# Side-chain substitutions in a minibinder against a Hymenobacter DUF7674 protein

The target was a DUF7674 domain-containing protein from Hymenobacter: MLTIMLTPNETIQLLISNFPDLALKLQPVPRCGGFYRPLGQFALYTHQAILANQLTRLRQCFAVAEELLRRGNAYLAAAMETIYLPDLHLDDTPEGVALARQLMPTRLFQAYEHQRADILA

The starting design was a helical minibinder of 64 residues: MKSKEIAQAYKDGKISYKEFLEMMKKELTKELKREMGEDAKYSEEELENYIKHGIRFWLFLIKQ

Modelled complex:
Amino acid sequence: MLTIMLTPNETIQLLISNFPDLALKLQPVPRCGGFYRPLGQFALYTHQAILANQLTRLRQCFAVAEELLRRGNAYLAAAMETIYLPDLHLDDTPEGVALARQLMPTRLFQAYEHQRADILA
Amino acid sequence: MKSKEIAQAYKDGKISYKEFLEMMKKELTKELKREMGEDAKYSEEELENYIKHGIRFWLFLIKQ
Repeated sequence: MLTIMLTPNETIQLLISNFPDLALKLQPVPRCGGFYRPLGQFALYTHQAILANQLTRLRQCFAVAEELLRRGNAYLAAAMETIYLPDLHLDDTPEGVALARQLMPTRLFQAYEHQRADILA
Repeated sequence: MKSKEIAQAYKDGKISYKEFLEMMKKELTKELKREMGEDAKYSEEELENYIKHGIRFWLFLIKQ
């Protein structure tokens, strides 16, 4: 049985395979485990879909983010909560909060609510 | 020191929060330069975001 935990390289390849137009921004692949830049770029990509009201692309972004949380290790989960989700800027408007509630899959929405609570604390 | 080692030192009480921030800013700057390579440029904003993200990330992890 292959490992069920994504490596940094597998994470980048998953993003590239789902979003070929993101590929240039995801290079070079980090050697020593920083998820900061790839997830920052994915957050920007997702945020642009929100601003452009590209609902099909936004749903795809959230589906991939859900998969990252489902298959990722603790490092990837931390990066999702500290980089990806905050940089979506969904809390800036009631419309953004509504989008999260309506469109996020379960794990992603739980992480979103968790990071919101952590900011308030 | 690498970012993980800096975070561990702070968790262990071996360095202060101020030392953690200073050491992490320095190490994260080196990390970004290594990641982007000689041919890639980054803005001051990109560097600031990288440092902000890395510090948030490690502070989150040491709470776990």

All structures and binding effects described here came from computation, so experiments might tell a different story.

The site centred on a largely nonpolar helical surface formed by target Y36, Y75, A78, A79, T82 and I83. Beside it lay the charged target residues D87 and R37, and a loop running from P28 to G34. The binder laid helix 3 across the nonpolar surface, while helix 2 reached toward the loop and helix 1 touched target Y75. Each candidate was made from the best design at that point, the current lead, and compared with it.

## Candidate 1: K4→E and L61→M

Binder K4, in helix 1, hydrogen-bonded to target Y75, and binder L61, in helix 3, rested against target Y75 and A78. Judged against the starting design, K4→E with L61→M improved predicted binding, and the pair was carried forward.

E4 only grazed target Y75, M61 lay against target A78, and binder E35 gained packing against target R37. Flexible methionine may have suited this shallow surface, but the contacts offered no clear explanation, and neither substitution could be credited alone.

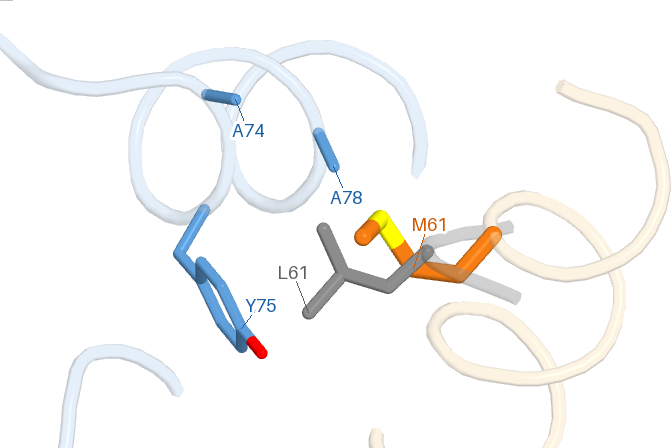
Binder L61→M beside target A74, Y75 and A78, with the old side chain gray, the new one orange and target residues blue. Dashes in these pictures mark polar contacts in a single prediction; some don't hold up in repeat predictions, and the text doesn't count them.

## Candidate 2: M36→Y and H53→Y

Binder M36, in helix 2, leaned on target R37. Binder H53, in helix 3, sat against target I83 and hydrogen-bonded to target D87. Relative to the current lead, M36→Y with H53→Y made a poorer binder in the prediction, and the pair was dropped.

Binder Y36 merely brushed target R31 and R37. Y53 kept the histidine's partners and also met target Y36 and G40, but binder W58 lost its hydrogen bond to target Y36, and binder E35 and Y50 stopped packing against target R37. The added bulk may have shifted the binder on the site.

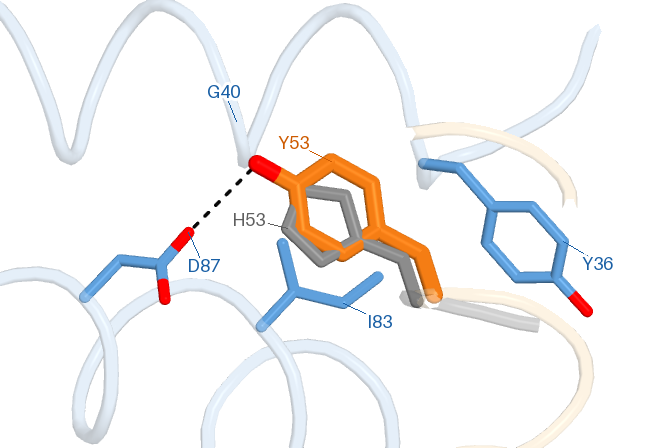
Binder H53→Y with target Y36, G40, I83 and D87.

## Candidate 3: E35→G and F57→L

Binder E35, in helix 2, touched target P30, G33 and R37 and formed a salt bridge with that arginine. Binder F57, in helix 3, nestled among target Y36, Y75, A78 and A79. The variant carrying E35→G and F57→L showed a large loss in computed affinity and was set aside.

The binder could no longer be placed reliably on the target. Glycine removes the charge and tends to destabilise helices, while leucine offers less surface than phenylalanine, so either change could have been responsible.

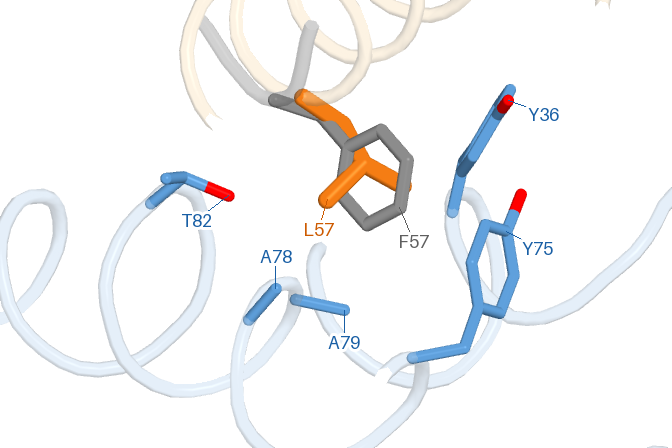
Binder F57→L with target Y36, Y75, A78, A79 and T82.

## Candidate 4: Y50→H

Binder Y50, in helix 3, lay against target Y36 and R37. With Y50→H in place, the modelled binder fell far short of the current lead, so tyrosine stayed.

H50 still met target Y36 but no longer packed against R37. The smaller, more polar ring probably covered this patch less well.

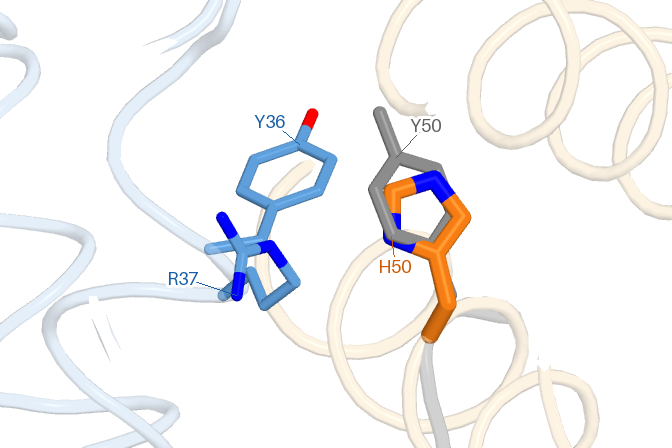
Binder Y50→H with target Y36 and R37.

## Candidate 5: E46→D

Binder E46, in helix 3, had no consistent partner on the target. Predicted binding after E46→D was weaker, and the substitution was not kept.

D46 made glancing contact with target Q41, and binder E35 lost its packing against target R37. Aspartate favors helices less than glutamate does, so the cost may have been indirect.

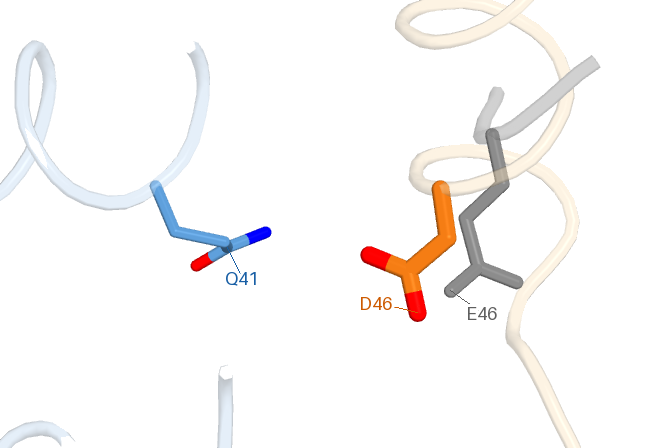
Binder E46→D with target Q41.

## Candidate 6: L32→F

Binder L32, in helix 2, only just reached target R37. The complex bearing L32→F was predicted to be much looser, and the current lead stood.

F32 found no lasting target contact. Binder E35 picked up target C32 but lost its packing and salt bridge with target R37, and binder Y50 also came away from that arginine. The larger ring may have disturbed how the binder's own helices fitted together.

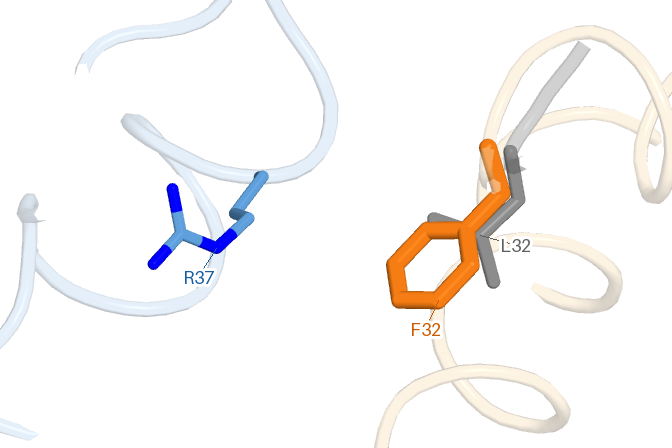
Binder L32→F with target R37.

## Candidate 7: M36→Y

Binder M36, which rested on target R37, was this time changed alone. Judged against the current lead, M36→Y conferred better predicted binding, and this design became the lead.

Binder Y36 spread across target P28, V29, P30 and R37. Binder E35 gave up its packing and salt bridge with target R37 and gained hydrogen bonds to the backbone of target R31 and C32, including a main-chain pairing with R31. Binder Y50 also lost its contact with target R37.

Aromatic rings pack well against proline, and the tyrosine plausibly seated helix 2 against the loop. The result also pointed to H53→Y as the liability in candidate 2, at least in that combination.

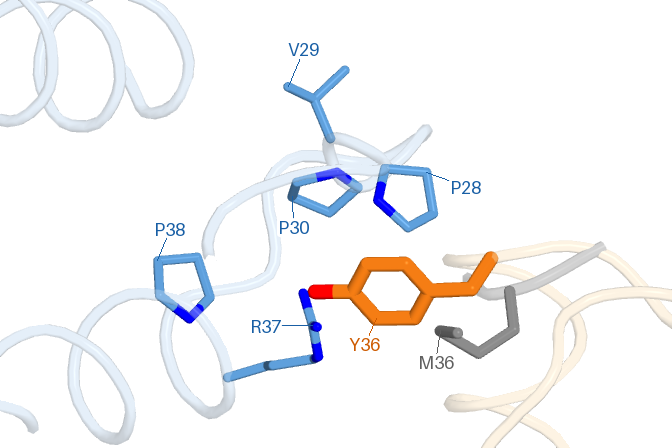
Binder M36→Y with target P28, V29, P30, R37 and P38.

## Candidate 8: E4→P and K63→E

In the new lead, binder E4 hydrogen-bonded to target Y75, and binder K63, near the end of helix 3, formed a salt bridge with target D118. Relative to that lead, E4→P with K63→E gave a roughly equivalent binder in the calculation, and the pair was not adopted.

Neither new residue held a target contact. Both lost interactions were probably peripheral, where competition from water makes polar contacts worth little.

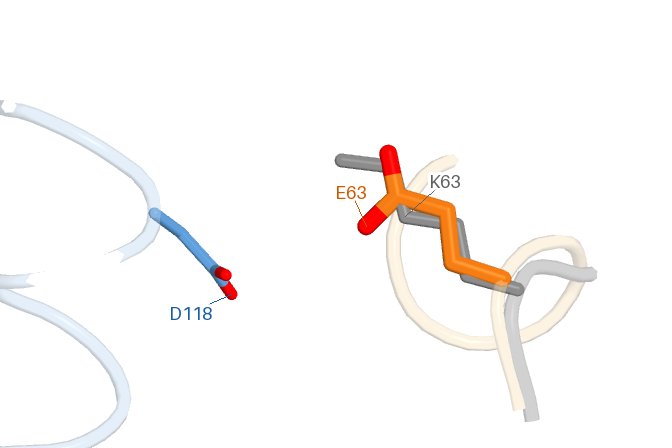
Binder K63→E with target D118.

## Candidate 9: E35→V and W58→H

Binder E35 lay against target P30 and C32 and hydrogen-bonded along the target backbone from R31 to G34. Binder W58, in helix 3, hydrogen-bonded to target Y36. The variant with E35→V and W58→H suffered a large drop in predicted affinity and was discarded.

V35 touched only target V29, and H58 scarcely reached target Y36. Binder Y36 gained a hydrogen bond to target R37 but left P28 and P30, while binder M61 left target A78. A valine side chain cannot accept hydrogen bonds and histidine has less reach than tryptophan, so both may have contributed.

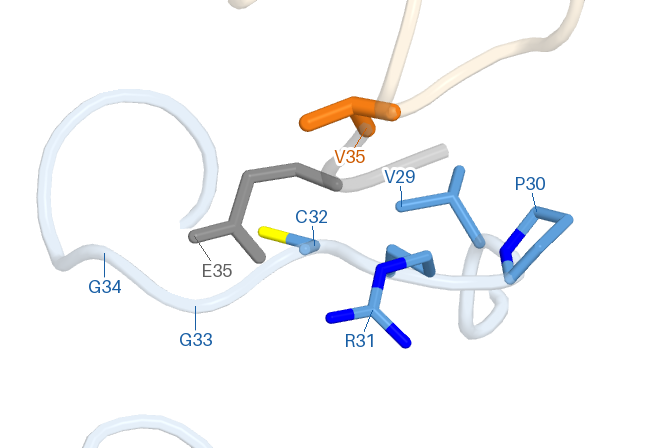
Binder E35→V with the target loop from V29 to G34.

## Candidate 10: R56→Y and F57→I

Binder R56, in helix 3, lay along target T82, hydrogen-bonded to its backbone and formed a salt bridge with target D87. Binder F57 contacted target Y36, Y75, A78 and A79. With R56→Y and F57→I in place, the binder was predicted to underperform the current lead badly, and neither was kept.

No trustworthy binding arrangement emerged. Removing a charge pair and an aromatic contact together probably undermined helix 3's hold, though their shares could not be separated.

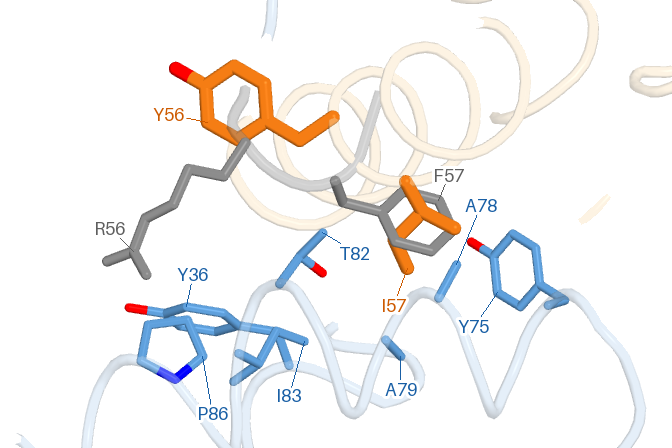
Binder R56→Y and F57→I with target Y36, Y75, A78, A79, T82, I83 and P86.

## Candidate 11: F57→M

Binder F57 was changed alone in its niche among target Y36, Y75, A78 and A79. Computed binding after F57→M was much weaker, so phenylalanine remained.

M57 kept target Y36, A78 and A79 but lost Y75, against which binder W58 now packed. Binder H53 lost its contact with target Y36. Hydrophobicity alone seemed insufficient, perhaps because a flexible chain could not fill the space as a flat ring did.

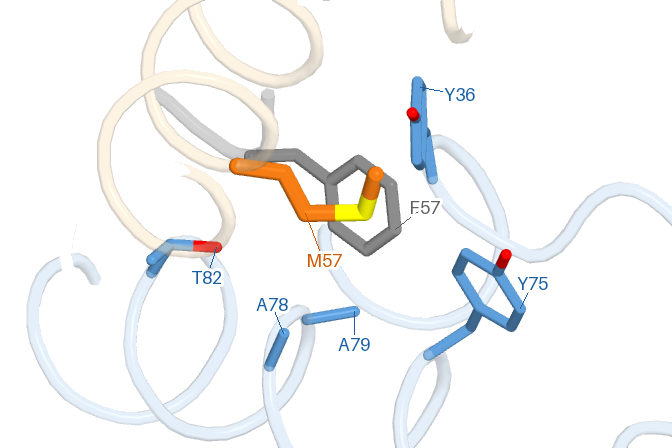
Binder F57→M with target Y36, Y75, A78, A79 and T82.

## Candidate 12: R56→I

Binder R56 linked target T82 and D87. The modelled complex bearing R56→I was likely far looser than that of the current lead, which was retained.

The binder's position became too uncertain to assign contacts. Short, branched isoleucine could supply neither the salt bridge nor the side-chain hydrogen bond, which suggested that arginine's reach and charge mattered.

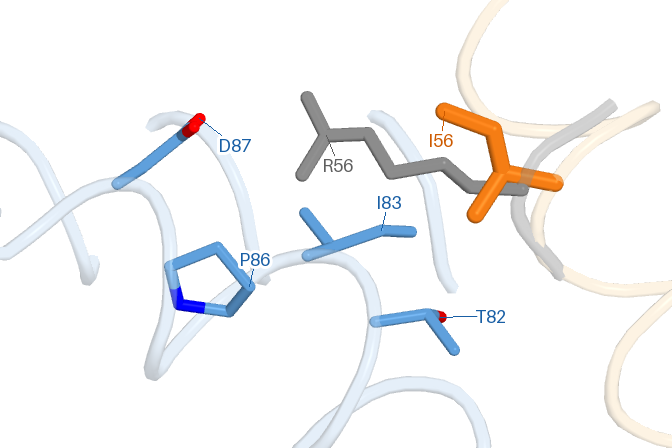
Binder R56→I with target T82, I83, P86 and D87.

## Candidate 13: K41→N and H53→N

Binder K41 sat in a loop without a regular target contact. Binder H53 touched target Y36 and I83 and hydrogen-bonded to D87. Judged against the current lead, K41→N with H53→N sharply diminished predicted binding, and the pair was rejected.

N41 likewise had no steady partner, and N53 retained only target I83. Binder M61 lost target A78, while binder E46 gained a salt bridge with target R37. The lost histidine contacts made position 53 the likelier cause, though this pair could not establish it.

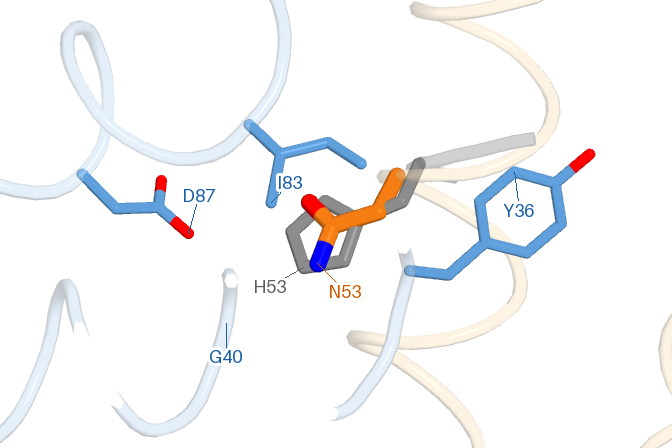
Binder H53→N with target Y36, G40, I83 and D87.

## Candidate 14: F57→Y

This substitution added a hydroxyl to the binder ring lying among target Y36, Y75, A78 and A79. Relative to the current lead, F57→Y was predicted to make a far poorer binder and was not taken forward.

The calculation gave no dependable placement. The niche probably had neither room nor a hydrogen-bonding partner for the hydroxyl. Taken with the methionine result, this suggested that both shape and nonpolar character counted.

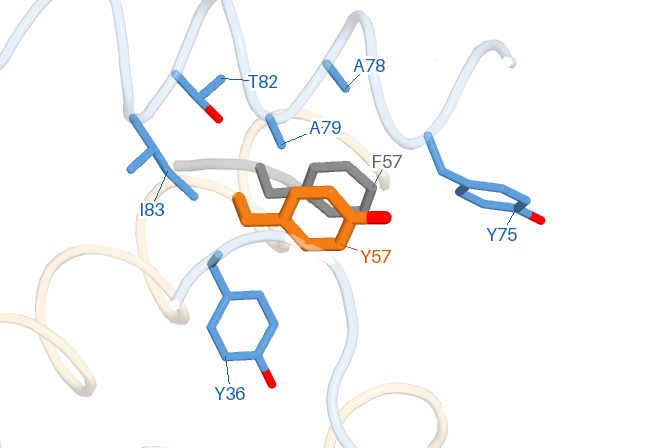
Binder F57→Y with target Y36, Y75, A78, A79, T82 and I83.

## Candidate 15: H53→N

Binder H53, the partner of target Y36, I83 and D87, was now changed on its own. The H53→N variant showed a large loss in expected affinity, and histidine stayed.

The bound arrangement was too uncertain to interpret, but this substitution alone sufficed for a loss like that of candidate 13. Histidine seemed to combine ring packing and hydrogen bonding at a size that neither asparagine nor tyrosine matched.

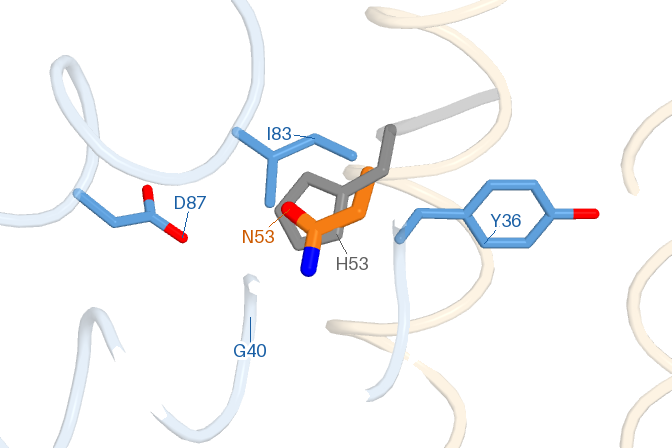
Binder H53→N beside target Y36, G40, I83 and D87.

## Candidate 16: L28→A and K41→N

Binder L28, in helix 2, only skimmed target Y36 in the current lead, and binder K41 had no steady partner on the target. With L28→A and K41→N in place, the binder was predicted to outbind the lead, and both were kept.

Neither new residue made a persistent target contact, so the contacts did not explain the gain. Alanine may have eased helix packing, or asparagine may have suited the loop, but neither was tested alone.

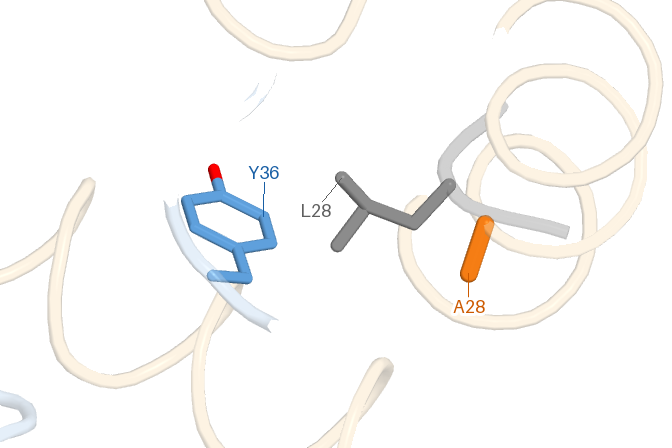
Binder L28→A with target Y36.

## The final design: K4→E, L28→A, M36→Y, K41→N and L61→M

Candidate 16 was the best overall, with a confidently modelled interface and far better predicted binding than the starting design.

Its sequence was: MKSEEIAQAYKDGKISYKEFLEMMKKEATKELKREYGEDANYSEEELENYIKHGIRFWLFMIKQ

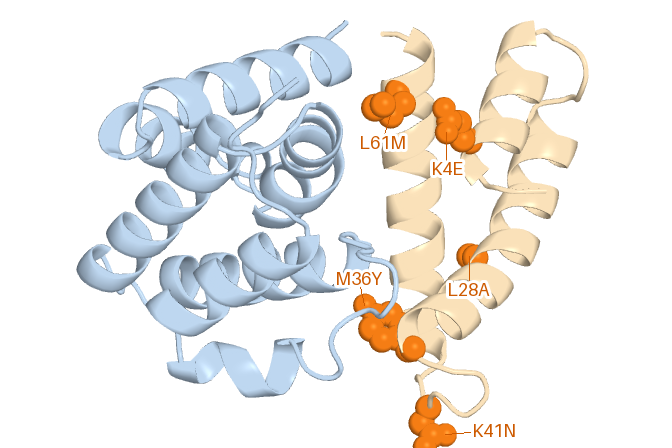
The whole final complex, with the target pale blue, the binder pale orange and side chains that differ from the start as orange spheres.

## What this target wants from a binder

The predictions favored a helix 3 built around phenylalanine at binder position 57, set among target Y36, Y75, A78 and A79. They also favored histidine at 53 and arginine at 56, both engaging target D87, and tyrosine at 50 against target Y36. Binder W58, F60 and M61 completed this face, with F60 covering target A78, E81, T82 and H114, although their individual contributions were never isolated.

On helix 2, the predictions favored tyrosine at binder position 36 against the target's P28 to P30 stretch. Beside it, glutamate at 35 hydrogen-bonded to the loop backbone and looked worth preserving, though it was only ever replaced alongside another residue. The polar contacts of binder positions 4 and 63 appeared dispensable.

The predictions argued against replacing binder F57, even with methionine or tyrosine, and against removing the arginine at 56, resizing 53 or shrinking the ring at 50. They also disfavored phenylalanine at 32 and aspartate at 46 while favoring A28 and N41 as a pair, so positions with little direct target contact still influenced modelled binding.